The target is a DUF1433 domain-containing protein from Paenibacillus.

Target sequence: MPHAEKKEMVETATRLGQEYIKKHYNADFVVKDYQFIDPYIDSTVYLHGYIKGYEDIDISVAYNYKRKEINDVSGPDWFIDSRKP

Starting nanobody, numbered sequentially along the chain: QWQLVESGGGLVQAGGSLRLSCTASGFISRILAMGWYRQTAGNEREWVAFILRNGRIRYADSVEGRFTISRDNAKNTVYLQMNSLKPEDTAVYYCAALRGIPGTGEIELYWGQGTPVTVSS

Computed backbone of the complex, before any changes:
């Protein structure tokens, strides 16, 4: 994937990831870094960061950039278990 | 210390089956996928099958329909059921985990020691 496409995709993934975390967890997700998994394995970027007020936790949001949807959220059990529909 | 331990390799006749197991011991954050690579003599390792964090499964074209990857989260174990084995499946099979390196865009690939599989004609 060209560098310019990755940058735009990270920006889109960040907006959608933050909206998702706000909607389902009522929290403000701050992205610190990201990784693209090998596209032969999956078309997914993983956003890593924390929640405002909980800067020591590690939250990870997966965005599939071909299906244009959030795949999953990973983090400590107390945060994950707080999920609302 | 976090480790991957494979088992289940061996010698089998063409058309036969083997089941590989890989158990992760310890804890490490940011595991994005677990699965299998294989390596034949003189060649680079090639991916075979992966299961992603959300349970989505991917296979290399050469094994799709013959190999099945599965996961038992309670045992921290990933399995590769290999059916209809062919001589060209002969390789050292490596359990692998893809980990996101904190603070960078890099992905680190963790390997087990490898388990040899030989498929005789």
């Amino acid at each position: 994937m060209p560098h310019a496409e990755k940058k735009e995709m990270v920006e889109t993934a960040t907006r959608l990831g933050q909206e998702y975390i706000k909607k389902h967890y009522n929290a403000d997700f701050v992205v610190k870094d990201y990784q693209f998994i090998d596209p032969y394995i999956d078309s997914t970027v993983y956003l890593h960061g924390y929640i405002k007020g909980y800067e020591d936790i590690d939250i990870s949001v997966a965005y599939n950039y071909k299906r244009k949807e959030i795949n999953d959220v990973s983090g400590p059990d107390w945060f994950i278990d707080s999920r609302k529909p | 210390q976090w480790q991957l331990v494979e088992s289940g390799g061996g010698l089998v006749q063409a058309g036969g089956s083997l089941r590989l197991s890989c158990t992760a011991s310890g804890f490490i954050s940011r595991i994005l996928a677990m699965g299998w690579y294989r390596q034949t003599a003189g060649n680079e390792r090639e991916w075979v099958a992966f299961i992603l964090r959300n349970g989505r499964i991917r296979y290399a074209d050469s094994v799709e329909g013959r190999f099945t990857i599965s996961r038992d989260n309670a045992k921290n174990t990933v399995y590769l059921q290999m059916n209809s084995l062919k001589p060209e499946d002969t390789a050292v099979y490596y359990c692998a985990a893809l980990r996101g390196i904190p603070g960078t865009g890099e992905i680190e690939l963790y390997w087990g020691q490898g388990t040899p599989v030989t498929v005789s004609s």

All structures and outcomes here are computed rather than measured, with each effect judged by comparing predicted interfaces.

Q: In the starting nanobody, which is the first reference, Pro102 of CDR3 only grazes the target's Asp33. What does Pro102→Asn do?

A: The variant scores below the reference and is set aside. Its placement on the target is uncertain, so the contacts of Asn102 are unknown. Proline restricts the backbone, and may matter here more for loop shape than for contact.

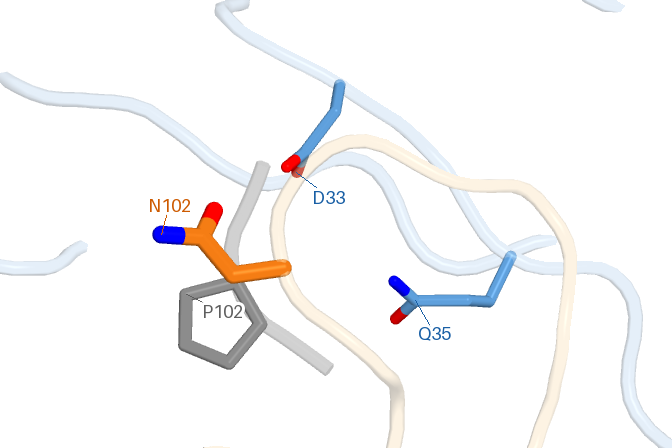
Pro102→Asn, with the old side chain in gray, the new one in orange, and the target's Asp33 and Gln35 in blue. Only one of the repeated predictions is pictured each time, with dashes for its possible hydrogen bonds; the text follows the consensus of the predictions, so the two can differ.

Q: The binder's Asn54, in CDR2, rests against target Asp72. How does Asn54→Met fare?

A: It is predicted to impair binding severely and is not kept. No reliable complex emerges. A plausible reading is that a hydrophobic side chain is a poor substitute for a polar one beside a carboxylate.

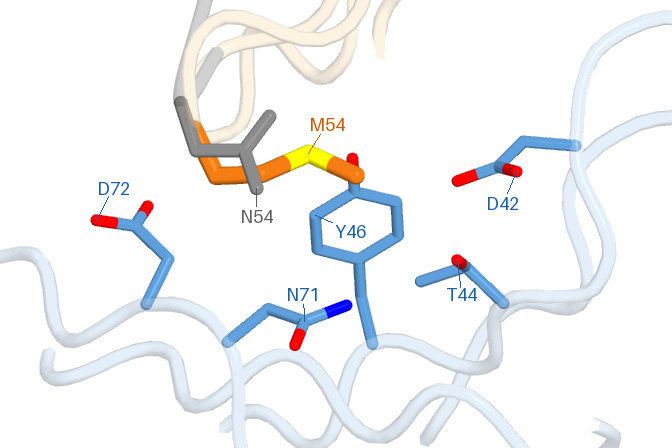
Asn54→Met among the target's Asp42, Tyr46, Asn71 and Asp72.

Q: Thr104 in the binder's CDR3 hydrogen-bonds through its backbone to target Gln35. What follows from Thr104→Ser?

A: The variant scores about level with the reference, which stays in place. Serine makes the same backbone bond, suggesting that threonine's extra methyl group contributes little.

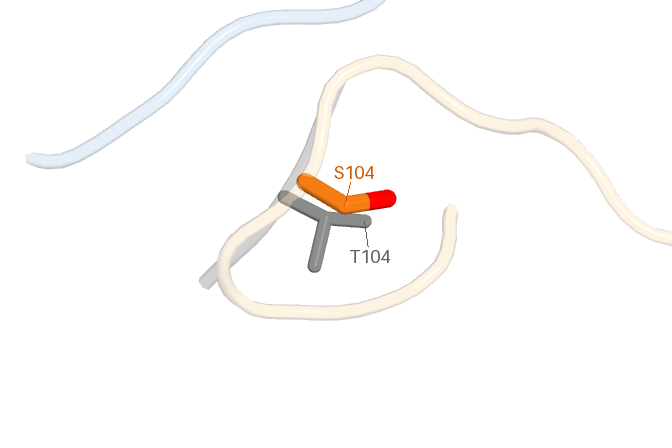
Thr104→Ser, with no target residue near enough to be drawn.

Q: Ser29 in the binder's CDR1 has only marginal contact with target Asp58. Does Ser29→Lys make a difference?

A: The change is computed to be roughly neutral and is not carried forward. Despite its complementary charge, lysine also just brushes Asp58 and forms no salt bridge. Being near an opposite charge is apparently not enough.

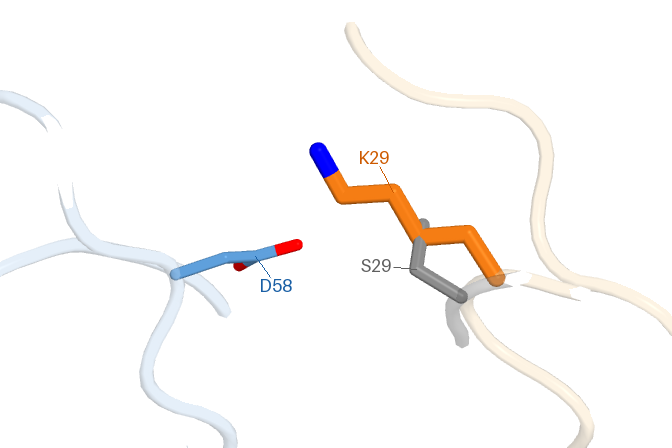
Ser29→Lys beside the target's Asp58.

Q: The binder's Arg53, in CDR2, lies against target Tyr46 and Ser74, hydrogen-bonds to the side chain and backbone of Ser60, and forms a salt bridge with Asp72. What is the effect of Arg53→Lys?

A: This variant scores far below the reference, so arginine stays. The lysine variant cannot be positioned with confidence. Since the charge is preserved, the loss probably reflects arginine's flat guanidinium group, which can pack and donate hydrogen bonds to several partners at once.

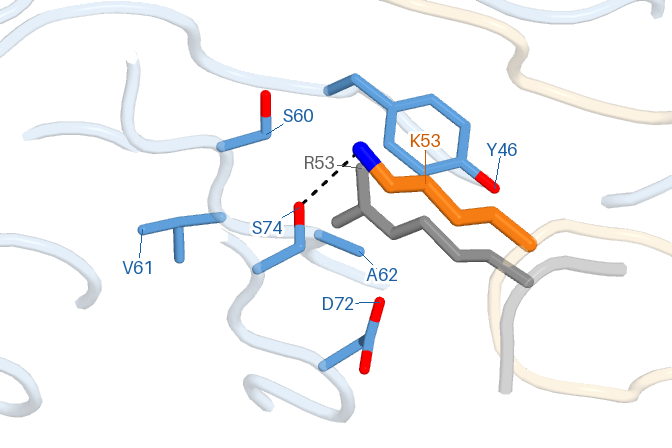
Arg53→Lys with the target's Tyr46, Ser60, Asp72 and Ser74.

Q: Gly105 in the binder's CDR3 makes glancing contact with target Tyr34 and Gln35. What happens with Gly105→Ser?

A: It is predicted to improve binding greatly, and this variant becomes the reference. Serine touches the same residues just as lightly, so the contacts do not explain the gain. One possibility is that replacing a flexible glycine steadies the loop in its bound shape.

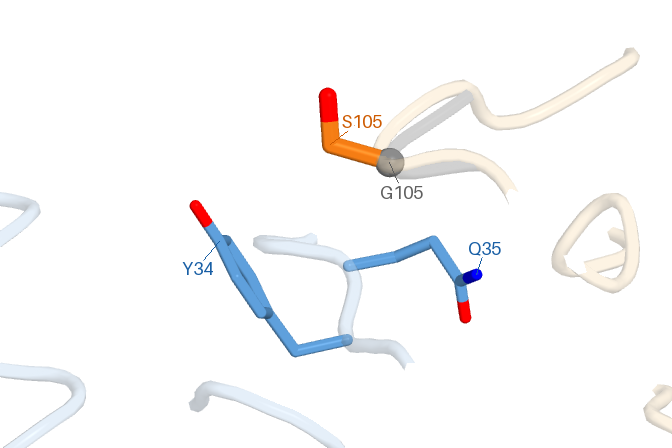
Gly105→Ser next to the target's Tyr34 and Gln35.

Q: With Ser105 in place, the binder's Pro102 still only skims target Asp33. How does Pro102→Arg compare?

A: The change is computed to be strongly unfavorable and is dropped. Arg102 forms a salt bridge with target Asp58, and new hydrogen bonds join the binder's Leu32 backbone to target Tyr46 and its Asn54 to target Asn71. However, binder Arg58 loses a salt bridge that it makes with target Asp42 in the reference. That loss, or the loss of proline's rigidity, may outweigh the added contacts.

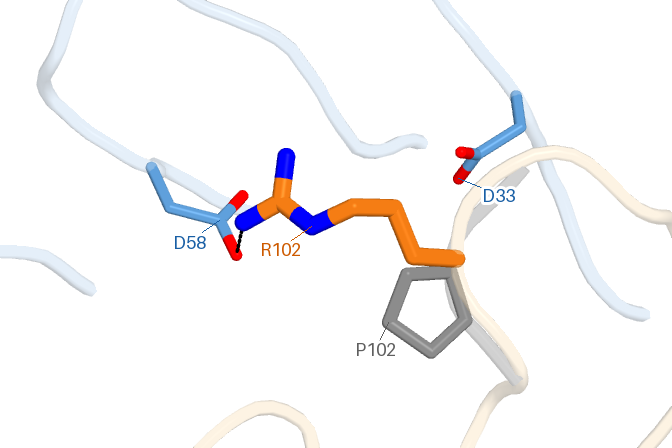
Pro102→Arg with the target's Asp33 and Asp58.

Q: Binder Arg53 continues to engage target Tyr46, Ser60, Asp72 and Ser74. What does an aromatic ring do here, in Arg53→Phe?

A: The variant falls far below the reference and is discarded. Its binding geometry is unresolved. Phenylalanine is flat, but its side chain can supply neither the hydrogen bonds to Ser60 nor the salt bridge to Asp72, which likely accounts for the result.

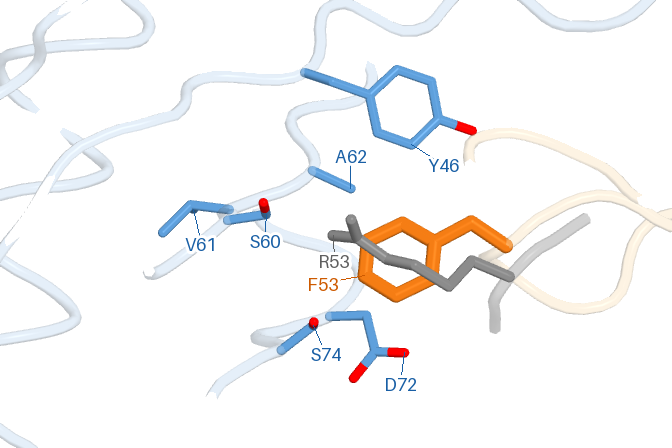
Arg53→Phe amid the target's Tyr46, Ser60, Asp72 and Ser74.

Q: Arg30 in the binder's CDR1 forms salt bridges with target Asp33 and Asp58 and leans on His48. What comes of Arg30→Thr?

A: Binding is predicted to be sharply impaired, and Arg30 is retained. There is no dependable structure to inspect, but a short, neutral threonine would presumably leave both aspartates without their positive partner.

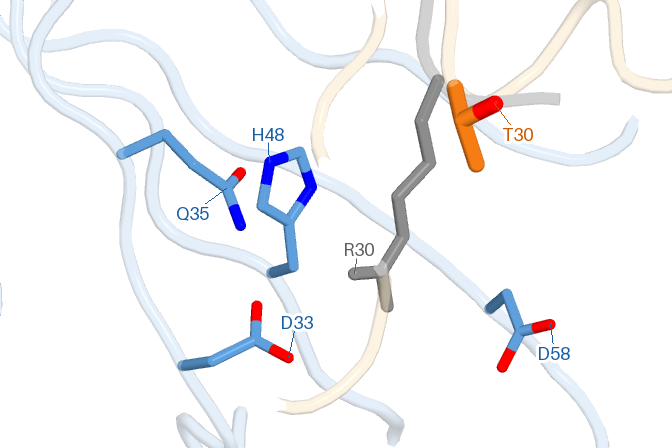
Arg30→Thr with the target's Asp33, Gln35, His48 and Asp58.

Q: The binder's Thr104 meets the target through its backbone bond to Gln35. How does Thr104→His turn out?

A: It scores well below the reference, by a large margin, and is not adopted. His104 keeps the backbone bond, so the contacts offer no explanation. Given that serine is tolerated, the bulkier ring may fit poorly within the loop, or the hydroxyl may matter.

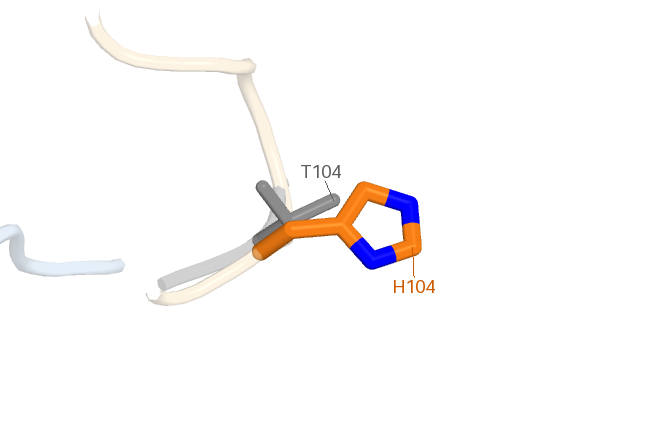
Thr104→His, with no target residue within drawing range.

Q: Leu32 in the binder's CDR1 sits against target Tyr46. What is predicted for Leu32→Gln?

A: This change is computed to be highly unfavorable, so leucine remains. The modelled arrangement is too uncertain to give contacts. A polar amide is probably a worse partner for the tyrosine ring than leucine's hydrocarbon branch.

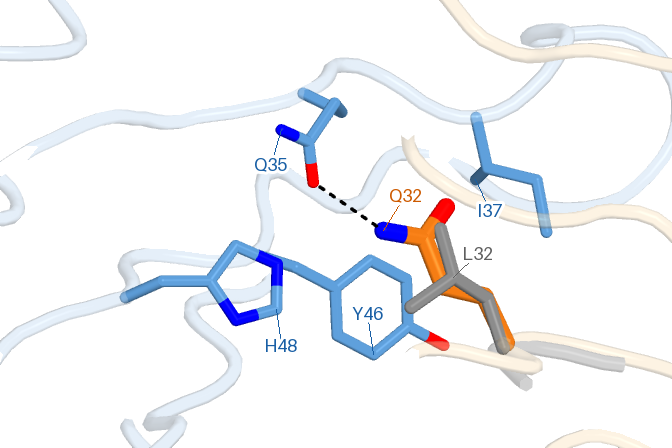
Leu32→Gln near the target's Gln35, Ile37, Tyr46 and His48.

Q: Binder Pro102 has just its faint contact with target Asp33. What does Pro102→Asn do now that the loop carries Ser105?

A: It is predicted to impair binding greatly, and the reference stands. Asn102 touches Asp33 just as faintly. Binder Ser105 gains packing against target Tyr34, while binder Arg58 loses its salt bridge to target Asp42. Every replacement of this proline scores lower, which supports a role in shaping CDR3.

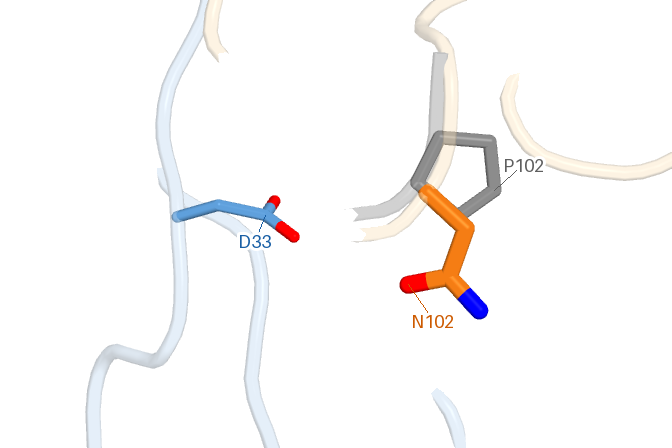
Pro102→Asn beside the target's Asp33.

Q: Met34 in the binder's CDR1 has no consistent contact with the target. What is the result of Met34→Thr?

A: The variant scores above the reference and replaces it, carrying Thr34 along with Ser105. Threonine makes no steady contact either, leaving the gain unexplained by the interface. It may act indirectly, through the packing that supports the nanobody's loops.

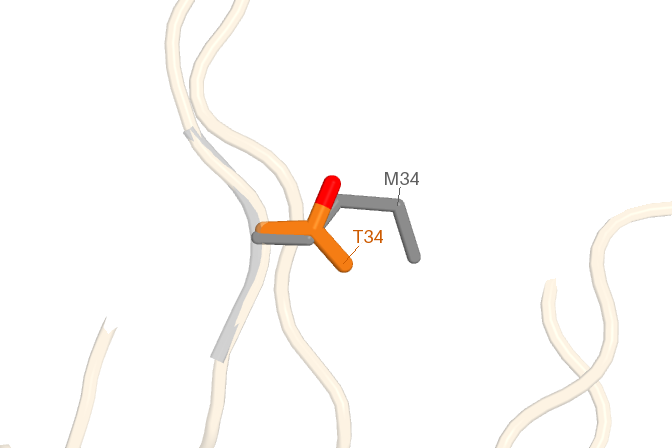
Met34→Thr, with no target residue close enough to appear.

Q: Binder Asn54 still lies against target Asp72. Where does Asn54→Glu rank?

A: Predicted binding is essentially unchanged, and asparagine is kept. Glu54 hydrogen-bonds to target Tyr46 and packs against Tyr46 and Asp72, but brings its negative charge close to target Asp42. Elsewhere, binder Trp47 gains contact with target Tyr40, and binder Arg53 loses a hydrogen bond to target Ser60. The gains and costs seem to cancel.

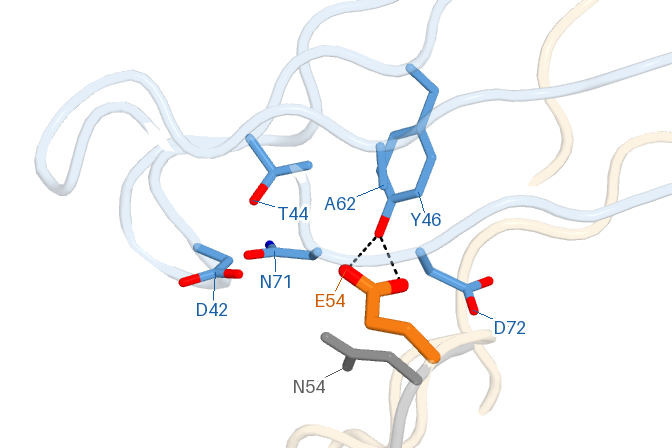
Asn54→Glu among the target's Asp42, Tyr46, Asn71 and Asp72.

Q: Leu109 in the binder's CDR3 makes no lasting contact with the target. What does Leu109→Tyr bring?

A: The change is computed to be favorable and joins Thr34 and Ser105 in the reference. Tyr109 hydrogen-bonds to Asp38 and Tyr40 in a target loop. Binder Tyr37 also gains a hydrogen bond to target Tyr40, while binder Trp47 and Leu52 settle against target Tyr40 and Ile41, respectively. The longer, hydroxyl-tipped side chain likely reaches partners that leucine cannot and helps seat this loop.

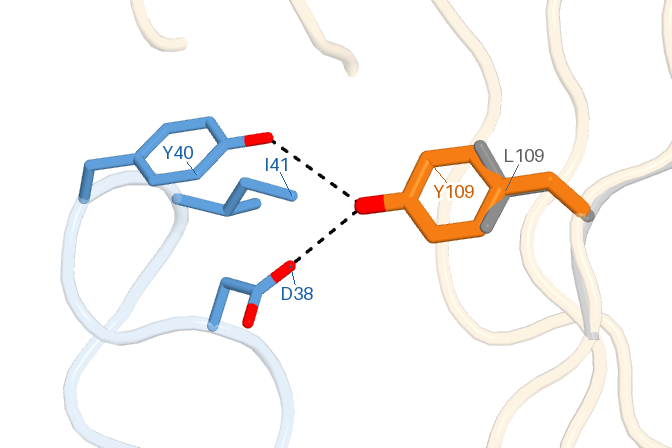
Leu109→Tyr with the target's Asp38, Tyr40 and Ile41.

Q: In this reference, binder Arg53 contacts target Tyr46 and Ser74, hydrogen-bonds to Ser60 and pairs with Asp72. How does Arg53→Met perform?

A: It scores below the reference and is left behind. Methionine packs against Tyr46, Ser60 and Ser74, but makes neither the hydrogen bond nor the salt bridge. Binder Arg30 gains packing with target Asp58, and binder Tyr109 loses its bond to target Tyr40. Together with the lysine and phenylalanine variants, this suggests that neither charge nor packing alone can replace arginine.

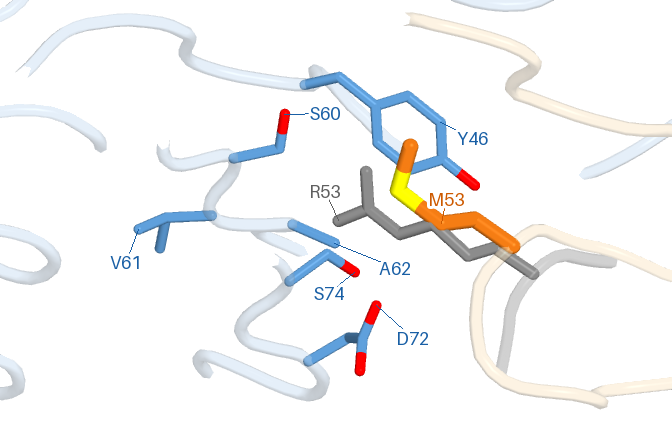
Arg53→Met with the target's Tyr46, Ser60, Asp72 and Ser74.

Q: The backbone of Gly103 in the binder's CDR3 hydrogen-bonds to target Asp33. What effect does Gly103→Pro have?

A: It is predicted to impair binding, so glycine stays. Pro103 keeps only slight contact with Asp33, and binder Ile101 loses its backbone bond to target Gln35. Proline has no backbone NH to donate, and its ring probably distorts the neighboring part of the loop as well.

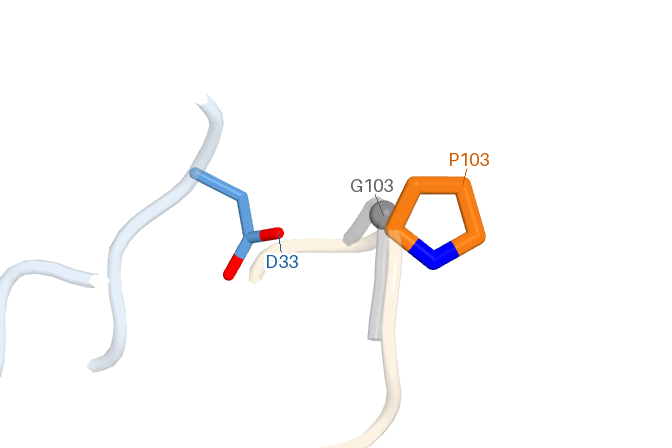
Gly103→Pro next to the target's Asp33.

The best variant overall is Met34→Thr + Gly105→Ser + Leu109→Tyr. It scores far above the starting nanobody, and its interface is predicted with confidence.

Final sequence: QWQLVESGGGLVQAGGSLRLSCTASGFISRILATGWYRQTAGNEREWVAFILRNGRIRYADSVEGRFTISRDNAKNTVYLQMNSLKPEDTAVYYCAALRGIPGTSEIEYYWGQGTPVTVSS

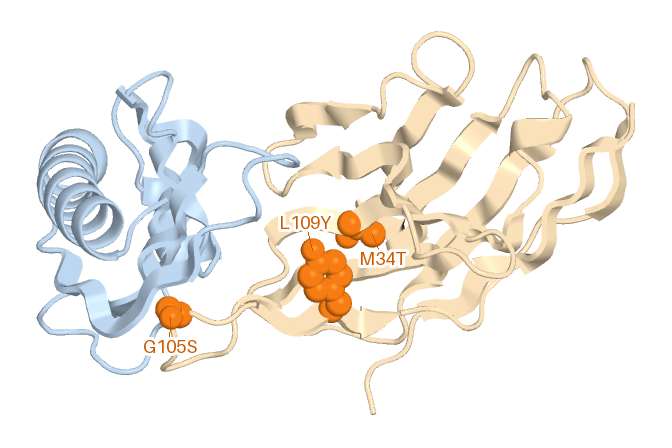
The final complex, with the target in pale blue, the binder in pale orange, and side chains that differ from the start as orange spheres.

Against this acidic surface, the predictions favor arginines that combine salt bridges with packing. Binder Arg30 spans target Asp33 and Asp58, while binder Arg53 links target Tyr46, Ser60, Asp72 and Ser74. Nearby, they favor hydrophobic Leu32 against target Tyr46 and a polar side chain, Asn or Glu, at binder position 54.

The target loop from Asp38 to Asp42 is best met by a hydrogen-bonding tyrosine at binder position 109. The binder's Tyr37, Trp47, Phe50, Leu52, Arg56 and Arg58 also contact this loop, though no variant tests them. CDR3 holds target Asp33 and Gln35 through backbone bonds, and scores best with Pro102, Gly103, a small Thr or Ser at 104, and Ser105. Binder Thr34 is favored despite having no steady target contact.

The predictions argue against replacing Arg30, Arg53 or Pro102 in the binder, and against glutamine at 32, methionine at 54, proline at 103 or histidine at 104. They also give no support to adding positive charge at binder positions 29 or 102 simply because a target aspartate is nearby.